Q: How does a small helical protein grip a surface made largely of loops, where exposed greasy side chains lie among charged ones? The target is a TNT domain-containing protein from Burkholderiales, and the binder has 79 residues.

Target: MAHCRNDPYAEERKAAEAAGWKKPDGSVWWPPNRGFQGDPVATELQPGQQLDRYGSERGTFMATAGTPYTDRALAPGTDKIALLNNYEVAKAITVKAGPAIPWFGEQGLGTQFETEKSVGELVATGCLLRK

Starting binder: GREELTRELFDLIPQIAEPMPNNYEMYQRGEVSEEELHSKGELYVDVIELAQDPDASEEEREEMIREARQLLKDLLAAQ

Backbone model:
Amino acid sequence: MAHCRNDPYAEERKAAEAAGWKKPDGSVWWPPNRGFQGDPVATELQPGQQLDRYGSERGTFMATAGTPYTDRALAPGTDKIALLNNYEVAKAITVKAGPAIPWFGEQGLGTQFETEKSVGELVATGCLLRK
Amino acid sequence: GREELTRELFDLIPQIAEPMPNNYEMYQRGEVSEEELHSKGELYVDVIELAQDPDASEEEREEMIREARQLLKDLLAAQ
């Protein structure tokens, strides 16, 4: 399904890699498109879906529980310093879903979900259960 | 405006990133508690995500900047 056929970010990734993942001003060269490889699709997650996230409940990004770290394409070292928090969907929620853009020299392409409300609000309204 | 606040958040990220490996080594040596490590790490992830969020309000950015500066101060003081 080759990464070459539909990879609109390949040239930017190549440039960022050659630049050591830094922009000319020295700041980190973060992936474009909120980290999605291509356009995410509106998807309804059903009760029972297991999700996880590195980061606090202020955030809106999650992955399918157990996604290998390298498939998430997060900044190197995130898994050493942030907790991996686990959640279960309790009421159907609509999210944007799509593969993570390969970045930071990591494989990416693991499914990431972006919620409209923070994880914390989804827990507070009973849509997500903390595990 | 938002553009200035976003730039400030992005400027803080590499500054916070620099002492993080040392803070992790301190945790491994028992000098930083597991709770401290994860609290600092989760806040660092929050800074990164909010800096990239085009929909975050000015108020949210201002609060995150304050928290990010405190995180940086705490990390540098521990060194």

A: It has to cover the greasy groups while giving the charges suitable partners. Here the binder's first two helices meet the target's W30 and I81, while acidic side chains pair with the target's R53 and R58. All structures and binding changes discussed here are computed, not observed.

Q: How would you describe the impact of E42L, in the binder's second helix?

A: Negative, by prediction. E42 lies against the target's G55 and S56 and hydrogen-bonds to its N85. Leucine cannot make that bond, which may be why the variant has no reliable placement.

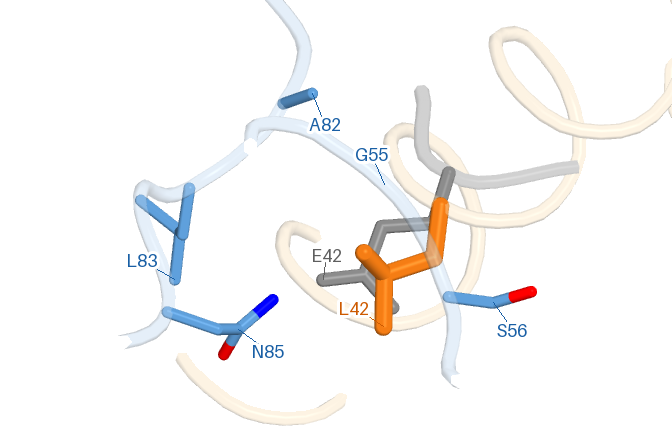
E42L near the target's G55, S56 and N85, with the old side chain gray, the new one orange and target residues blue. Throughout, dashed lines are the polar contacts of just the one model drawn; only those that persist from model to model count as bonds in the text.

Q: Does I13M+H38W hurt or help binding?

A: It is predicted to hurt. I13, in the first helix, touches the target's W30, and H38, in the second, touches its L83. The model cannot place the variant with confidence, and neither substitution can be blamed separately.

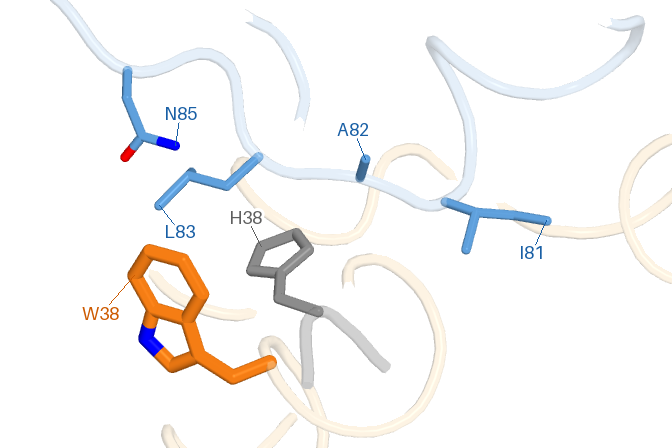
H38W beside the target's I81, A82 and L83.

Q: Is I13R worth pursuing?

A: No, it is expected to bind worse, and its pose is uncertain. A charged side chain plausibly suits the target's W30 ring less well here than compact, greasy isoleucine.

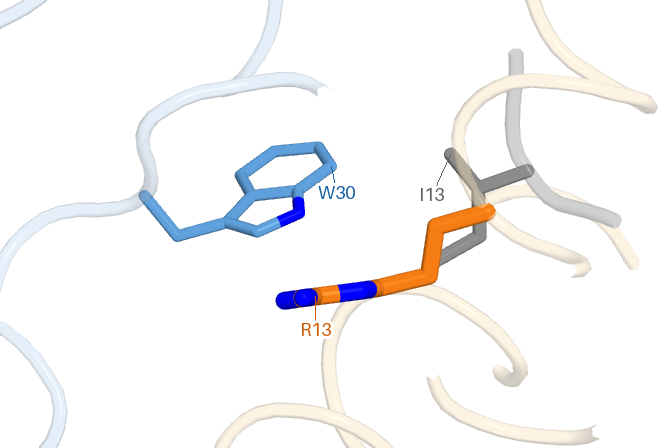
I13R beside the target's W30.

Q: What impact does E42D have?

A: A positive one on predicted binding, so it is carried forward. Aspartate stays against the target's G55 and S56, but hydrogen-bonds to the backbone of L83 instead of to N85. The shorter acid may simply fit this polar spot better.

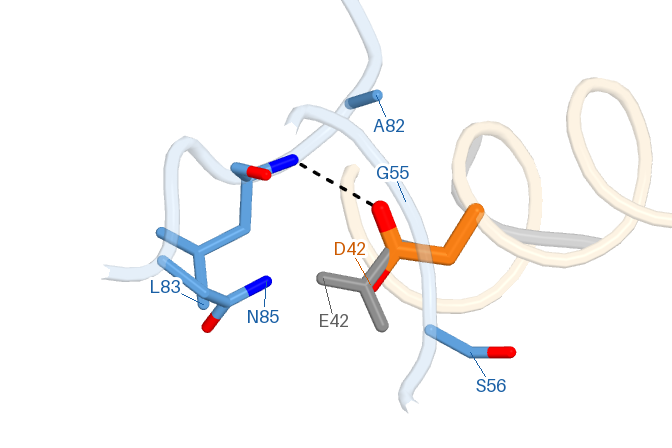
E42D among the target's G55, S56, L83 and N85.

Q: Does adding P14R, in the first helix, hurt or help?

A: It hurts in the model. P14 has no steady contact, whereas arginine reaches the target's P76 and approaches its K22, a possible source of repulsion. The binder shifts, gaining contacts elsewhere but pulling its M20 and L37 off the target's I81.

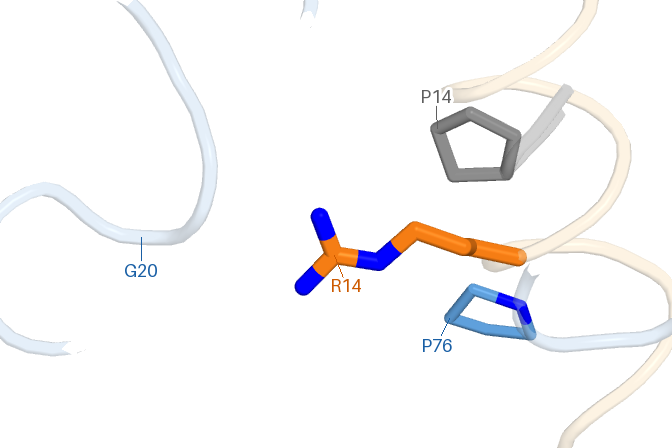
P14R near the target's G20 and P76, with the old binder laid onto the new pose.

Q: Is G1S+A17R+V45I worth pursuing?

A: Yes, it is predicted to bind better and becomes the best design so far. The binder's first residue stays out of contact, R17 newly reaches the target's I81, and I45 extends valine's contact with G55 to the target's Y54 and T78. The binder's N22 also meets the target's K80, with which N23 and Y24 form backbone hydrogen bonds, though binder Q52 leaves target W30. Broader coverage may explain the gain, but no single substitution can claim it.

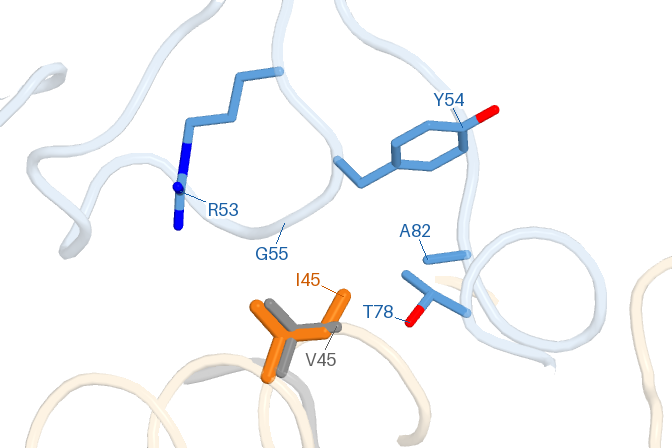
V45I beside the target's Y54, G55 and T78.

Q: How would you describe the impact of L37N+H38Y+I48Q, all in the second helix?

A: Strongly negative, the model suggests. Y38 spreads across the target's I81, A82 and L83, but N37 gives up most of leucine's hold on that stretch. Q48 touches the target's W30 as isoleucine does. The binder's N22 and N23 lose the target's K80, and its E49 loses a hydrogen bond to the target's T60 backbone.

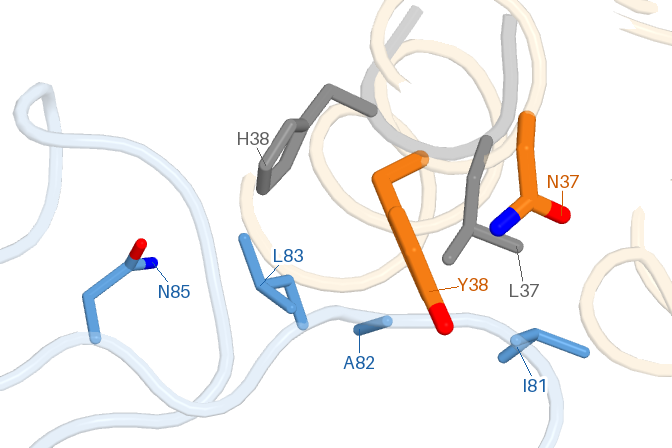
H38Y and L37N beside the target's I81, A82 and L83.

Q: Does P14R+A78S hurt or help?

A: The prediction is that it hurts. R14 reaches the target's S27, while binder position 78, in the third helix, stays out of contact. The binder's R17 gains the target's V28, but the backbone hydrogen bonds to target K80 disappear, perhaps a poor trade.

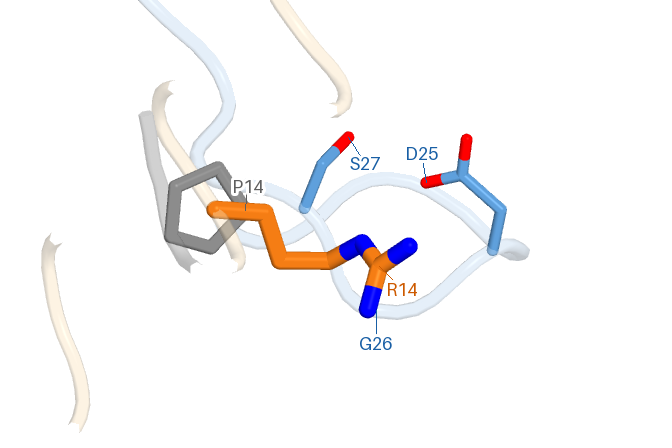
P14R near the target's D25, G26 and S27.

Q: Is L37N worth pursuing alone?

A: No, predicted binding is weaker. Leucine covers the target's I81, A82 and L83, whereas asparagine only grazes I81. A small polar amide is probably a poor cover for that greasy patch.

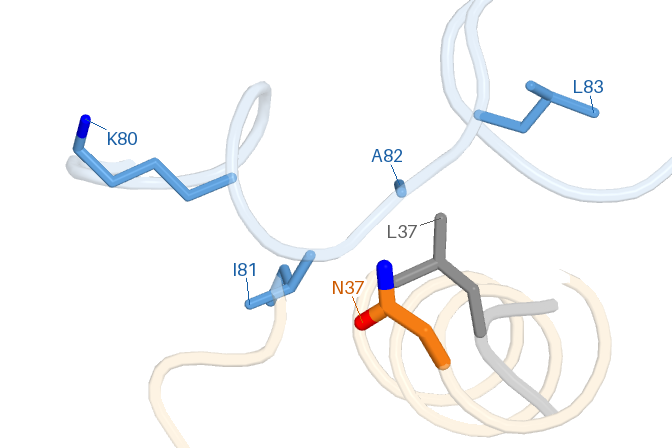
L37N beside the target's I81, A82 and L83.

Q: What is the impact of Y24F+E25K, in the first helix?

A: A large predicted loss. F24 still touches the target's K80, but lacks tyrosine's L83 contact and the backbone hydrogen bond. K25 loses glutamate's faint contact with K80, and the binder's N22, N23 and Y27 lose contacts too. Placing lysine near lysine may contribute, though the two substitutions are not separated.

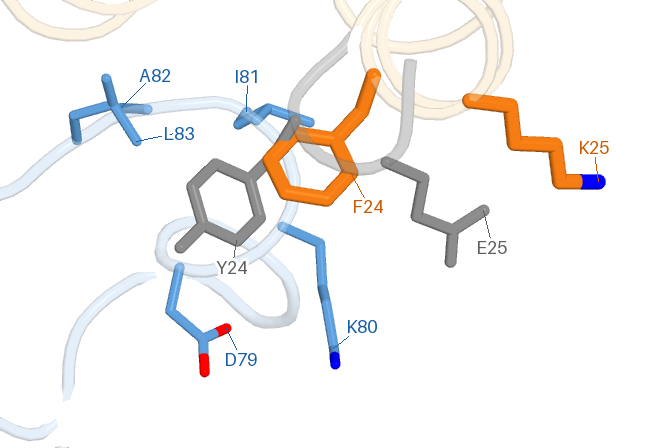
Y24F and E25K near the target's K80, I81 and L83.

Q: Does H38Y+D53R hurt or help?

A: It hurts badly in the prediction, leaving no trustworthy pose. D53, in a binder loop, forms a salt bridge with the target's R34, so arginine there could turn attraction into repulsion. What tyrosine does with histidine's contact at target L83 cannot be read here.

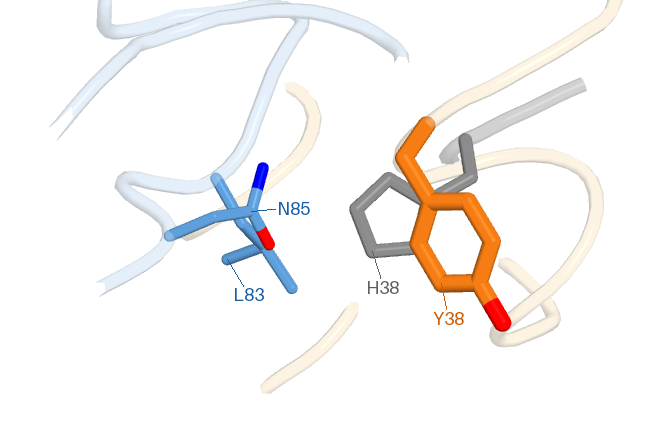
H38Y near the target's L83 and N85, with the variant laid onto the earlier design's pose.

Q: Is P14R alone worth pursuing on the best design so far?

A: No, it is expected to bind far worse. Arginine adds contact with the target's G26 and S27, but the binder's N22, N23 and Y24 again lose interactions with target K80, which may outweigh that gain.

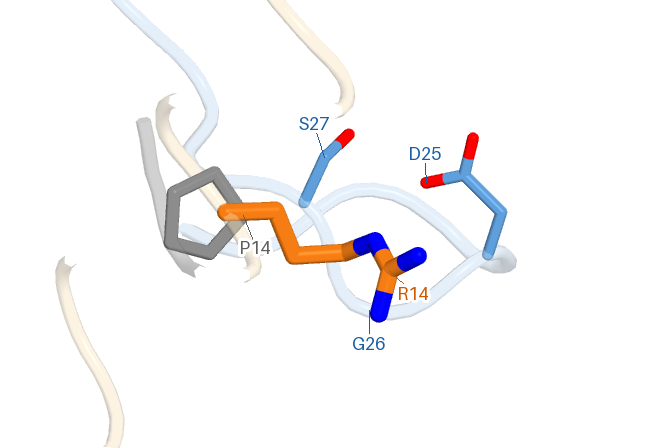
P14R beside the target's G26 and S27.

Q: How would you describe the impact of Y24W+D42N+I48R?

A: Very negative, according to the model, with no dependable placement. The variant enlarges the ring at the target's K80, removes the acid by its G55 and S56, and puts a charge against its W30. Any of these could be responsible.

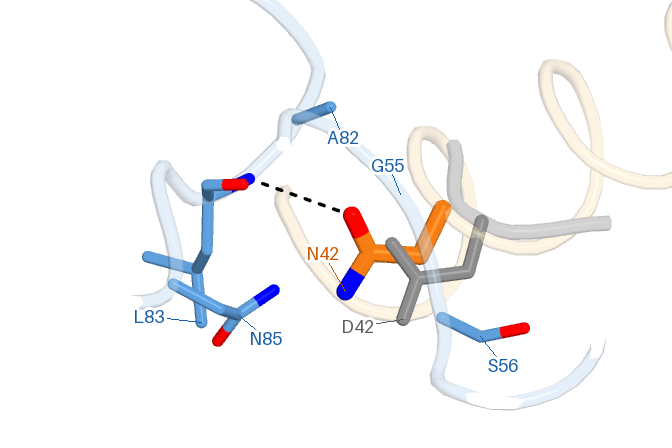
D42N near the target's G55, S56 and L83.

Q: Does P14R+H38Y hurt or help?

A: It helps predicted binding, and both substitutions are kept. R14 touches the target's G26 and S27, and the backbone bonds to K80 are lost, as with P14R alone. The difference is Y38, which covers the target's I81, A82 and L83, where histidine in the previous best reaches only L83. Its larger ring plausibly secures this end, while the binder's Q52 regains the target's W30. Tyrosine therefore helps alongside R14, though it is never tried alone.

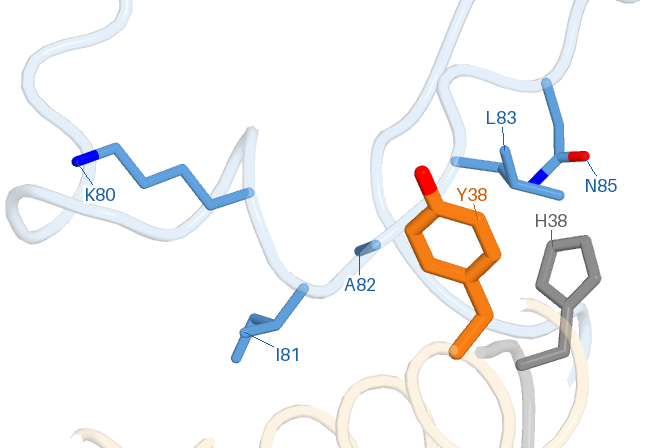
H38Y against the target's I81, A82 and L83.

Q: Is I48Q worth pursuing now?

A: Yes, it is predicted to bind better and joins the best design so far. Both side chains touch the target's W30, so the contacts do not explain the gain. Its earlier appearance in a losing combination evidently says little about its own effect.

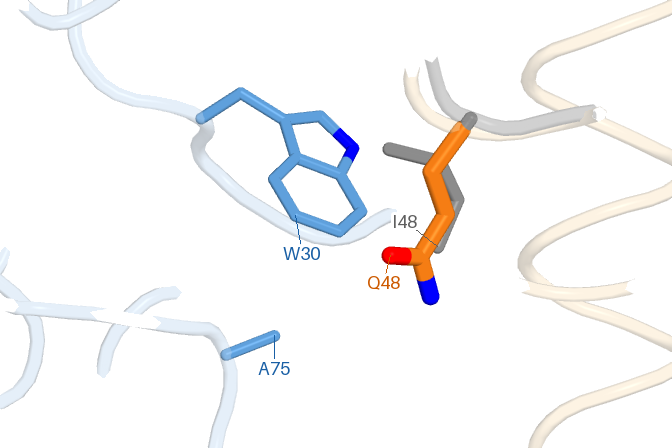
I48Q beside the target's W30 and A75.

Q: What impact does Y38F+E49Q+M64E have?

A: A strongly negative one in the model, and the pose becomes uncertain. Position 38 loses its hydroxyl, E49Q removes the charge paired with the target's R53, and M64E alters a third-helix residue that only brushes the target's R58. The lost salt bridge is a reasonable but unproven suspect.

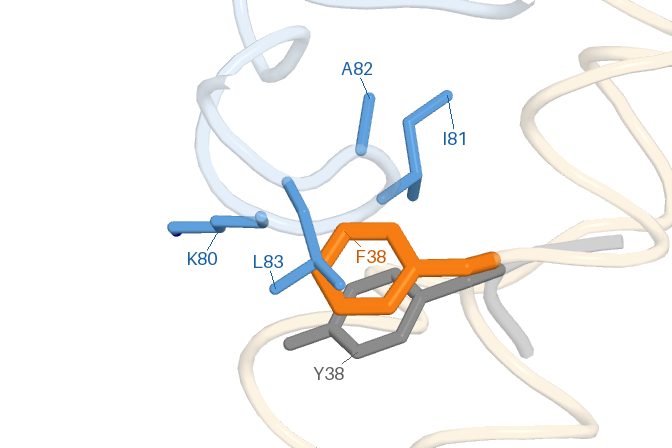
Y38F near the target's I81, A82 and L83, with the variant laid onto the earlier design's pose.

Q: Does V32I+L37N hurt or help?

A: It is predicted to hurt greatly, with no convincing placement. V32, in a binder loop, has no steady contact, and L37 now only skims the target's K80 and I81. Such light contacts do not explain the loss, although it agrees with the other L37N variants.

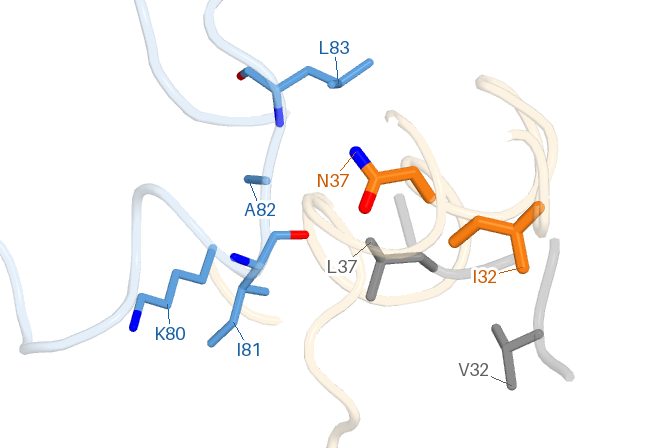
L37N and V32I, with the target's K80, I81 and L83.

Q: Is D53P+P54H worth pursuing?

A: No, computed binding is far worse and the pose is unreliable. The binder loses D53's salt bridge to the target's R34 and replaces P54, which brushes the same arginine. Moving the proline could also reshape the loop.

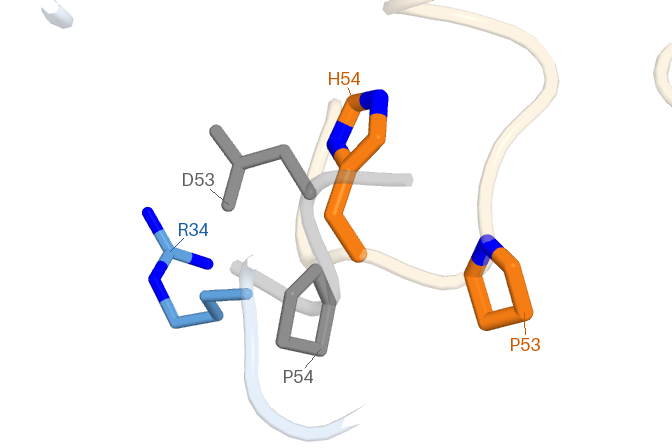
D53P and P54H beside the target's R34.

Q: How would you describe the impact of Y44F, in the second helix?

A: Negligible in the prediction, so tyrosine stays. Phenylalanine touches the target's I81 more lightly, while the binder's I45 gains target G55 and its R17 moves away from target K22. These small changes may cancel.

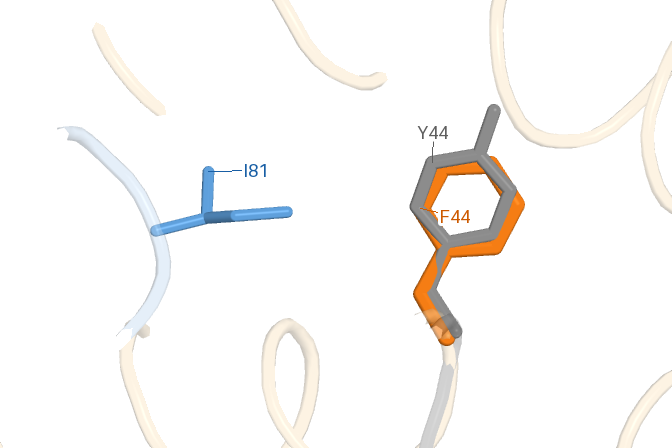
Y44F beside the target's I81.

Q: Which design comes out best overall?

A: The one carrying G1S+P14R+A17R+H38Y+E42D+V45I+I48Q. It is predicted to bind far better than the start, with a confidently modelled interface.

Final binder: SREELTRELFDLIRQIREPMPNNYEMYQRGEVSEEELYSKGDLYIDVQELAQDPDASEEEREEMIREARQLLKDLLAAQ

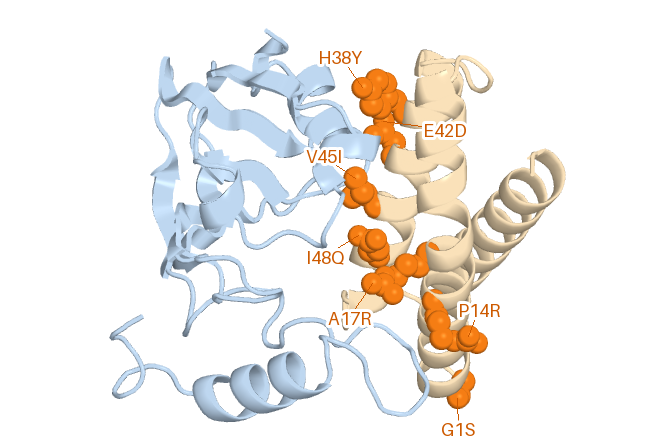
The final complex, with the target pale blue, the binder pale orange and side chains that differ from the start as orange spheres.

Q: What does this target want from a binder?

A: The predictions favor greasy and aromatic cover for the target's K80 to L83 stretch, supplied by the binder's M20, Y24, Y38 and Y44, with leucine kept at 37. Phenylalanine is tolerated at 44. Around the target's W30 they favor binder F10 and Q52, with glutamine over isoleucine at 48 and isoleucine retained at 13.

They also favor a short acid at binder position 42, beside the target's G55 and S56. The best design pairs its other interface acids with target arginines: D46 and E67 with R58, E49 with R53, and D53 with R34.

The changes to avoid, by these predictions, are leucine at 42, arginine at 13 and asparagine at 37. Replacing E49 or D53 also looks risky, though the evidence comes only from combinations. Arginine at 14 is favored only together with tyrosine at 38.